Engineer: The target is an MBL fold metallo-hydrolase from Streptomyces, with this sequence: MPNAGLRISTPDAVLVYTGDTGPSEDIPRLAEGADLFLSEATYVHRVPSPGDAPYLLTARLAGEYARQAGAARLLLTHLWPGTDTGAALEAAGEAFAGSLDIAAPDLVVDL

The starting minibinder is: MRIERDSEELAEEALEENPDSPKVFFSGNSNIRVFIGEDGLIIEDPDGERYYVDDEEDLREAKEAIEEVDPDITVEIL

A model of the two together, with the target as the first chain:
Amino acid sequence: MPNAGLRISTPDAVLVYTGDTGPSEDIPRLAEGADLFLSEATYVHRVPSPGDAPYLLTARLAGEYARQAGAARLLLTHLWPGTDTGAALEAAGEAFAGSLDIAAPDLVVDL
Amino acid sequence: MRIERDSEELAEEALEENPDSPKVFFSGNSNIRVFIGEDGLIIEDPDGERYYVDDEEDLREAKEAIEEVDPDITVEIL
Repeated sequence: MPNAGLRISTPDAVLVYTGDTGPSEDIPRLAEGADLFLSEATYVHRVPSPGDAPYLLTARLAGEYARQAGAARLLLTHLWPGTDTGAALEAAGEAFAGSLDIAAPDLVVDL
Repeated sequence: MRIERDSEELAEEALEENPDSPKVFFSGNSNIRVFIGEDGLIIEDPDGERYYVDDEEDLREAKEAIEEVDPDITVEIL
């Protein structure tokens, strides 16, 4: 996964993807006004290993960043295998009131 | 841009091994597609060339190529 976020802007839409960046104040600035904010959310609320915490995002933090950015939609991806997706959606949804879902394998988003 | 042919084969192989990977398409005039792979992103530009993005250098290469193909598309890297 890229260690940097990206923002793709077209005349029709803006997509932002966090990459494998970990927590960063630059994420909500990159995601400002995005039609779709695609965020990794490896864990739900906290990263179990302190050594990994600077490099992994949680669903809760992804929700906070989406709210700060004013994104229209948030999709969570790259959850750790076995993660309770309902818990992840609940955690992100506590911070973010917009459209929120898991980037499931069969999901297609047309912007 | 035929430089990415070997990367296309690897991307197609990764998608076939993970056929249920999520997909994001931009509508309208842009024809850009983003595929969320298990180990990285695959970005398909309007000419159908695919960039397998695993690190920041891959992002910068994809940015240059995409912006050259269609100047109405901007890629920003943070």

Analyst: All the structures and binding effects here are computed by a model rather than measured.

Engineer: Consider D55W, at a binder loop residue that only grazes target P2. Does it raise, lower, or preserve predicted binding?

Analyst: It lowers it. The tryptophan reaches target L6 and Y17, but binder L59 loses L6 and binder I32 loses target I8. The large ring may displace existing packing rather than add to it. The starting design remains the current lead.

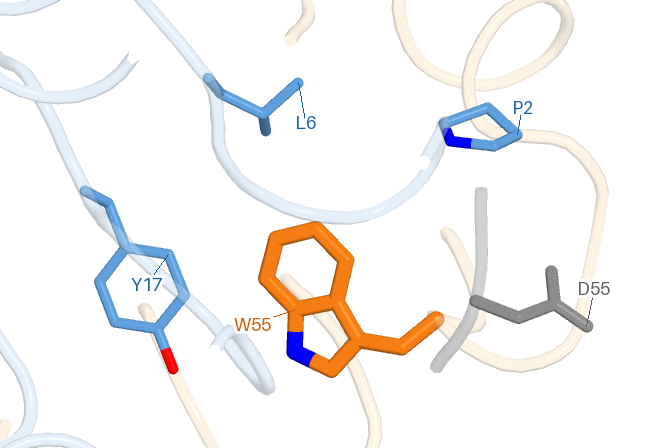
D55W is shown near target P2, L6 and Y17, with the old side chain gray, the new one orange and target residues blue. Each close-up shows one of several predicted models, with close polar atoms joined by dashes; the text follows the consensus of the predictions, so the two can differ.

Engineer: Binder V53, on strand 4, rests against target P2. How does V53M alter recognition?

Analyst: Predicted recognition worsens. Methionine hardly reaches P2, and binder V24, S30 and I32 lose target L15, T10 and I8, respectively. A compact, beta-branched valine may support this strand better than a long, flexible side chain.

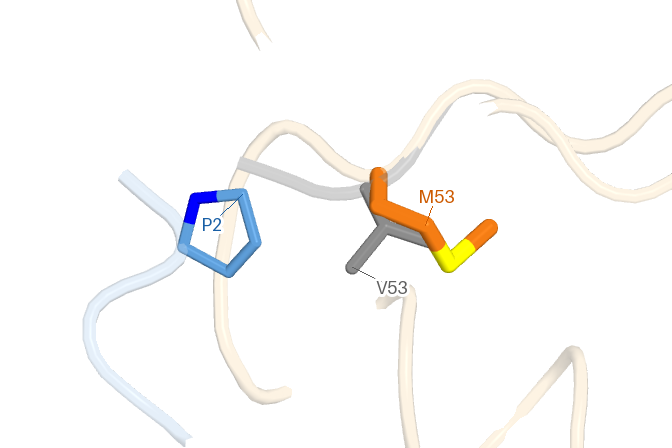
V53M is shown beside target P2.

Engineer: How would binding shift with I77T? That isoleucine, on binder strand 5, just brushes target A4 and G5.

Analyst: It would probably not shift. Threonine sits lightly against target G5, L6 and L30. It keeps the branching that suits a strand, and there seems to be little hydrophobic contact to lose. A tie leaves the current lead in place.

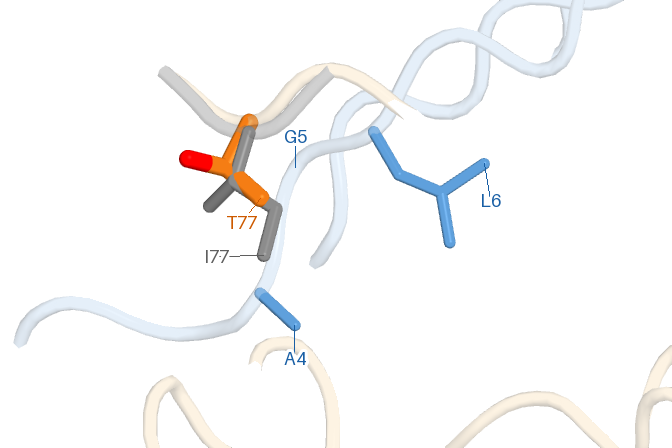
I77T is shown with target A4, G5 and L6.

Engineer: Consider A11V/S27A/I77V. Binder A11, in helix 1, has no stable target contact, loop residue S27 skims target D110 and L111, and I77 skims A4 and G5. Does predicted binding rise, fall or hold?

Analyst: It falls. Binder V11 gains contact with target D106 and V108, while A27 and V77 stay marginal. These contacts don't explain the decline, and no single swap can be blamed.

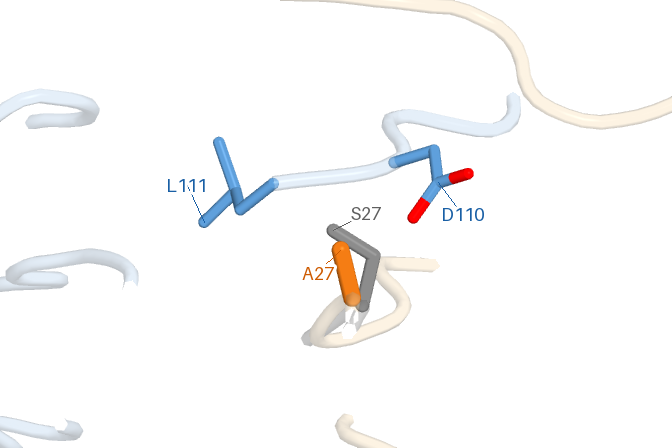
S27A is shown next to target D110 and L111.

Engineer: Binder F25, on strand 1, lies against target V108 and makes backbone hydrogen bonds with V109 and L111. How does F25Y alter recognition?

Analyst: Predicted recognition is essentially unchanged, so the current lead stands. Yet the tyrosine keeps only a faint contact with target V109, without those backbone bonds. The contacts don't explain why this costs so little.

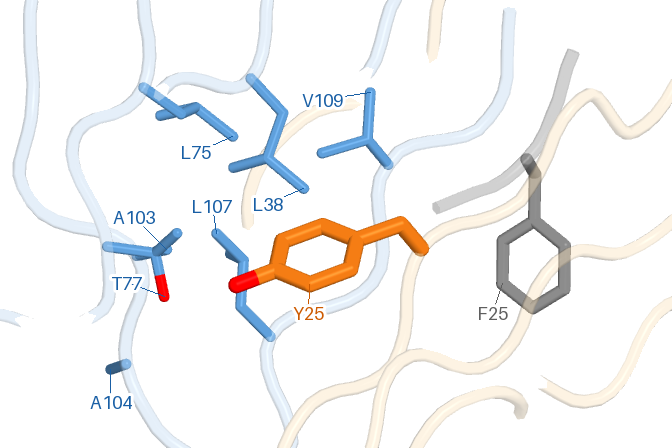
F25Y is shown with target L38, L75, T77, A103, A104, L107 and V109, with the old binder superimposed on the new pose.

Engineer: How would binding shift with I36K/L41I/D72S? Binder I36, on strand 2, contacts target L38, L41 on strand 3 contacts Y17, and loop residue D72 contacts P11.

Analyst: It would likely weaken. The lysine trades target L38 for Y17, the isoleucine meets L6 and Y17, and the serine keeps P11. Putting a charge among hydrophobic residues is a plausible cost, though I36K isn't tested alone.

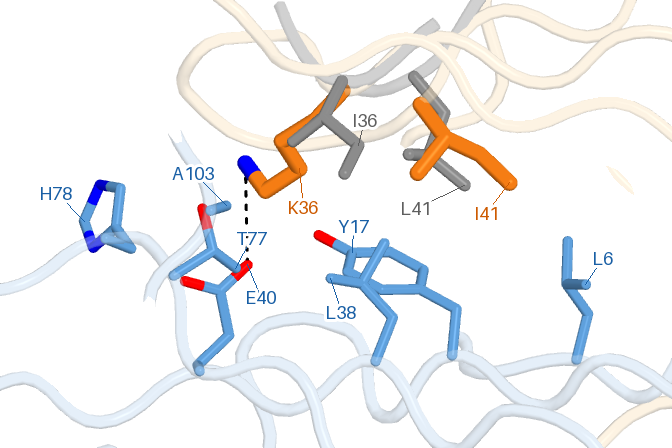
I36K and L41I are shown among target L6, Y17, L38, E40, T77, H78 and A103.

Engineer: Consider K23R/F25A/D55P. Binder K23 pairs its backbone with target L107 and V109, and F25 with V109 and L111. Both lean on V108, while D55 grazes P2. What happens to predicted binding?

Analyst: It drops, and the binder settles in a different position. Arginine keeps the lysine's contacts, alanine keeps the backbone bonds but loses target V108, and proline makes no lasting contact. Proline's restricted backbone might strain the loop, but the swaps can't be separated.

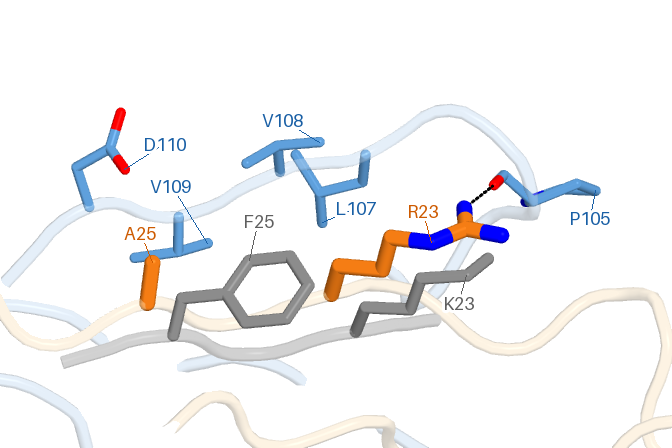
K23R and F25A are shown along target P105, L107, V108, V109 and D110.

Engineer: How does G40M/D54W/V75E alter recognition? In the binder's loops, G40 brushes target M1, and D54 brushes M1 and P2. On strand 5, V75 lightly touches target R7 and I8.

Analyst: Predicted recognition worsens. The larger residues at 40 and 54 add no firm contact. Binder E75 presses against target I8, and neighbouring binder E76 loses its salt bridge to target R7. A carboxylate is a poor partner for isoleucine, so V75E may contribute.

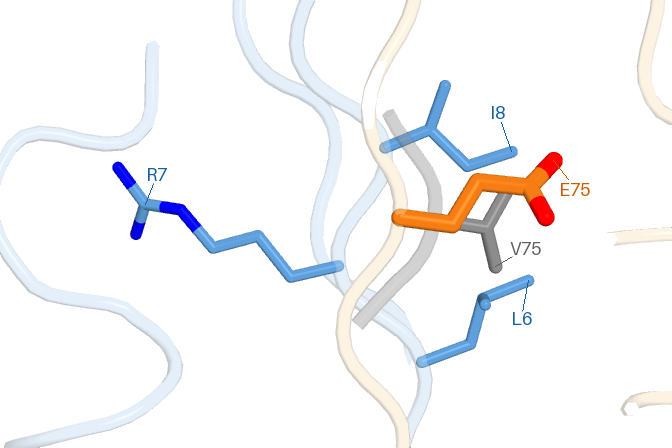
V75E is shown opposite target L6, R7 and I8.

Engineer: How would binding shift with F26Y/D72E/L78I? Binder F26 nestles among target I8, T10, A13, V14, L15 and L111, and D72 meets P11. L78 bonds to the backbone of target G5 and lies against D26, I27 and L30.

Analyst: It would probably stay level, so the current lead is kept. Tyrosine retains most of the pocket contacts and hydrogen-bonds to the backbone of target I8 and L15, while binder V34 loses L15. Binder E72 and I78 keep the old partners. The pocket seems to accept a hydroxyl that can find backbone partners.

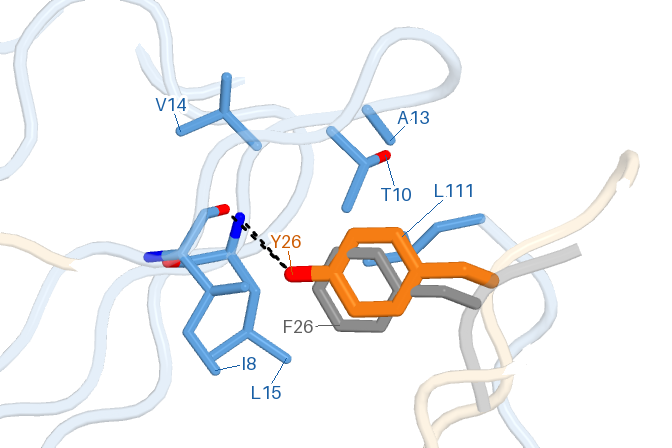
F26Y is shown among target I8, T10, A13, V14, L15 and L111.

Engineer: Consider V24S/F26L/V34L. Binder V24 contacts target L15 and L36, F26 fills that same pocket, and V34 contacts L15. Is predicted binding raised, lowered or preserved?

Analyst: It is lowered, and the binder repositions. Serine gives up target L15 and L36. Binder L26 meets L15, V109 and L111 but no longer I8, T10 or A13. Binder L34 adds L111 and a backbone bond to V109, while K23 loses its bond to target L107. Shrinking both 24 and 26 probably leaves the hydrophobic centre underfilled.

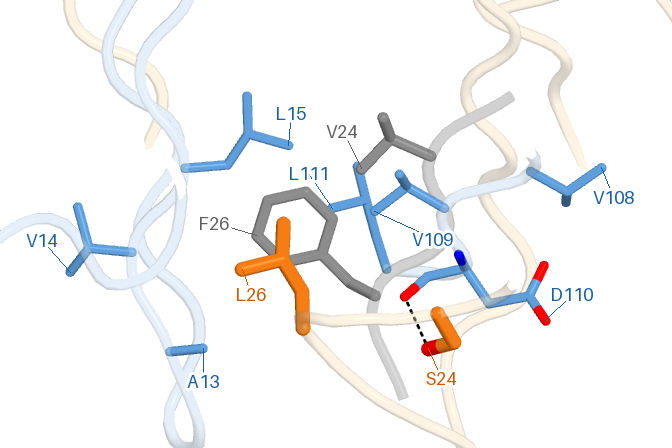
F26L and V24S are shown with target A13, V14, L15, V108, V109, D110 and L111.

Engineer: How does S21F/D54A/D55S alter recognition? All are in binder loops, with S21 just reaching target P105, D54 near M1 and P2, and D55 near P2.

Analyst: Predicted recognition improves, and this variant becomes the current lead. Phenylalanine only skims target L107, and A54 and S55 make no persistent contact. The gains lie elsewhere: binder D20 bonds backbone to backbone with target D106, I36 reaches T77, and I73 reaches T10, though I32 loses I8. Removing negative charge may help against an acidic target, but no swap earns the credit alone.

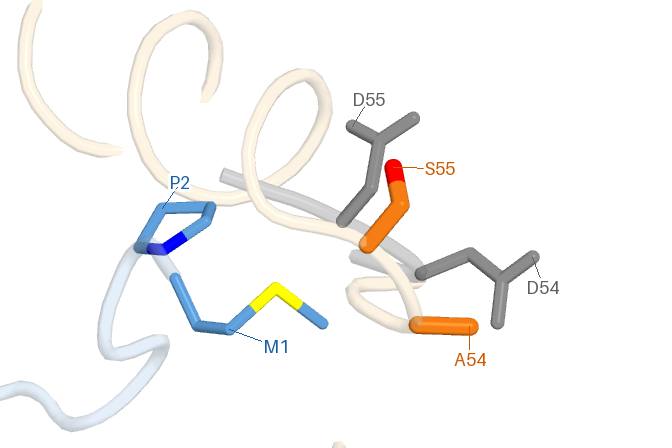
D54A and D55S are shown near target M1 and P2.

Engineer: How would binding shift if that lead took on F25L/I73E/E76D? Binder F25 lies on target V108 and pairs with V109 and L111, and I73 touches T10. E76 rests against target R7, with a backbone bond and a salt bridge.

Analyst: It would likely weaken a great deal. Binder L25 and E73 keep the old contacts, but D76 retains only the backbone bond. Aspartate is probably too short to engage the arginine's side chain. A new charge at 73 could add to the cost.

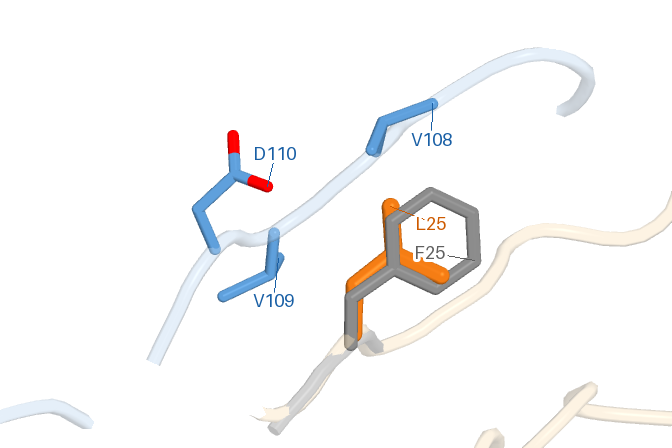
F25L is shown beside target V108, V109 and D110.

Engineer: Consider P22I/K23V/L59W. Binder P22, on strand 1, contacts target A103 and A104, and K23 pairs with L107 and V109. L59, in helix 2, contacts target A4 and L6. Does predicted binding rise, fall or hold?

Analyst: It falls. Isoleucine meets target A103 and L107, valine keeps the backbone pairing, and tryptophan spreads across N3, G5, L6 and Y17. Binder D20 loses its bond to target D106, and I36 loses T77. The bulky ring may disturb the fit, although the other swaps could also matter.

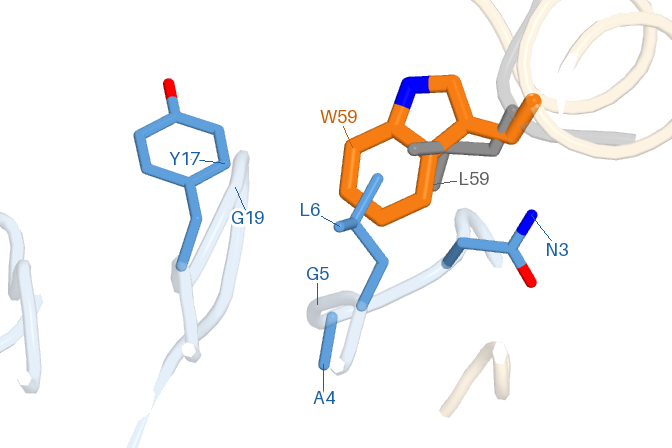
L59W is shown with target N3, A4, G5, L6, Y17 and G19.

Engineer: In the current lead, binder L78 bonds to the backbone of target A4 and G5 and contacts G5, T21, D26, I27 and L30. How does L78S alter recognition?

Analyst: Predicted recognition is about the same, and the lead stays. Serine keeps only the bond to target G5 and contact with L30. This terminal side chain apparently contributes less than its broad reach suggests.

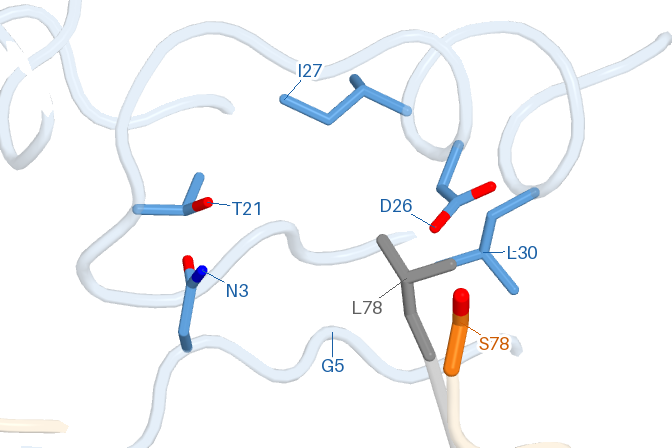
L78S is shown with target N3, G5, T21, D26, I27 and L30.

Engineer: How would binding shift with S30A/L41W/L78I? Binder loop residue S30 touches and hydrogen-bonds to target T10, L41 meets Y17, and L78 has the contacts just described.

Analyst: It would likely weaken. Alanine loses the hydrogen bond, tryptophan meets target L6 and Y17, and isoleucine keeps just the G5 bond and L30. Binder I36, G37 and I73 lose target T77, H78 and T10, respectively. Since L78S tolerates similar losses at the terminus, the missing hydroxyl at 30 or crowding at 41 seems the likelier cause.

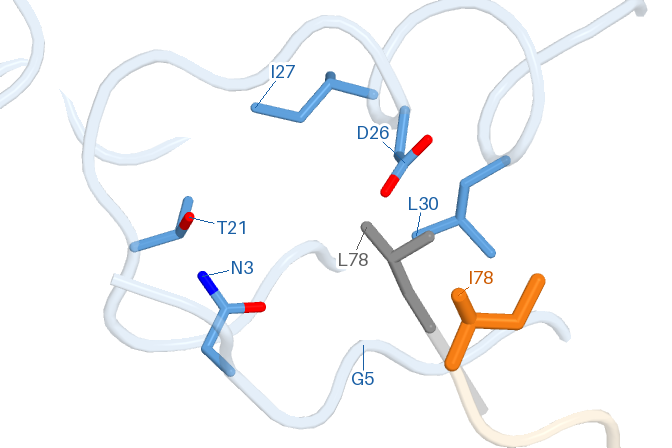
L78I is shown with target N3, G5, T21, D26, I27 and L30.

Engineer: Consider P22M alone, where the binder's proline sits against target A103 and A104. Does it raise, lower, or preserve predicted binding?

Analyst: It raises it, making this the current lead. Methionine reaches target L38, L75 and L107, and its flexible, nonpolar chain probably fills a hydrophobic patch that proline cannot. Binder K23, I32 and I36 gain target V108, I8 and Y17, respectively. The gain comes despite losing hydrogen bonds to target D106 and D12 and the contact with T77.

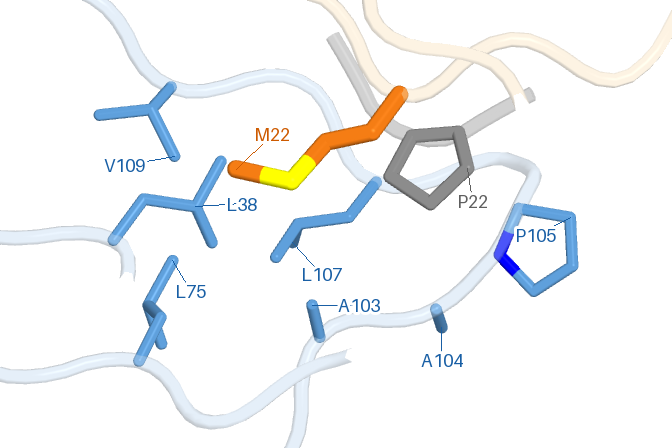
P22M is shown among target L38, L75, A103, A104, P105, L107 and V109.

Engineer: Binder S27 now hydrogen-bonds to the backbone of target L111, through both its own backbone and its side chain. How does S27P alter recognition?

Analyst: Predicted recognition is roughly unchanged, so the swap isn't kept. Proline loses those bonds but settles against target D12, A13 and L111, and that packing may compensate.

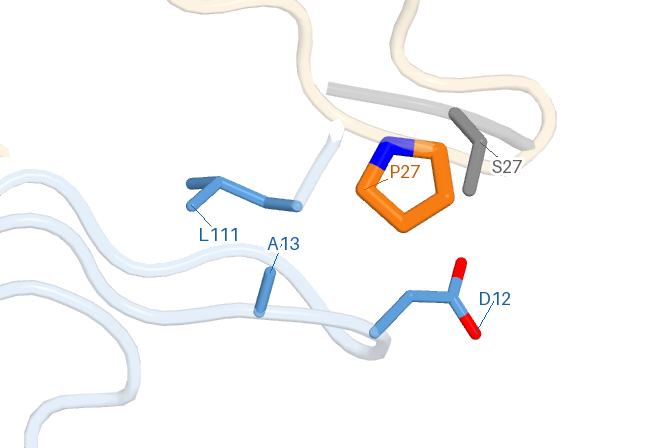
S27P is shown with target D12, A13 and L111.

Engineer: Which design comes out best overall?

Analyst: The one carrying S21F/P22M/D54A/D55S, which has a confidently modelled interface and is predicted to bind better than the start: MRIERDSEELAEEALEENPDFMKVFFSGNSNIRVFIGEDGLIIEDPDGERYYVASEEDLREAKEAIEEVDPDITVEIL

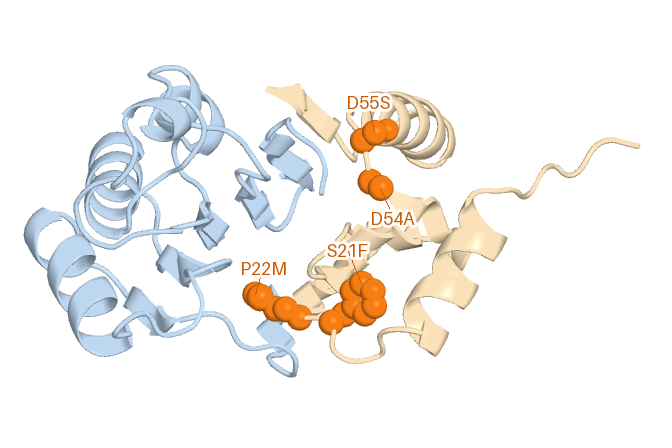
The final complex is shown with the target pale blue, the binder pale orange and the side chains that differ from the start as orange spheres.

Engineer: What does this target want from a binder?

Analyst: The predictions favor backbone pairing on both sides of a hydrophobic centre. Binder K23, F25 and S27 bond along target L107, V109 and L111, while binder T74, E76 and L78 bond to target S9, R7 and G5.

Between them, the predictions favor methionine at binder 22 for the target's leucine patch, an aromatic ring at 26 for the pocket around target I8 and L15, and aliphatic residues at 24, 34, 36, 41, 53 and 59. Glutamate at binder 76 has the reach for target R7, and small, uncharged residues suit 54 and 55. Binder 27, 77 and 78 tolerate some change.

They disfavor tryptophan at 55 and methionine at 53. From combined swaps, and so less certainly, they also argue against tryptophan at 41, 54 or 59, charges at 36, 73 or 75, and shorter side chains at 24, 26 or 76.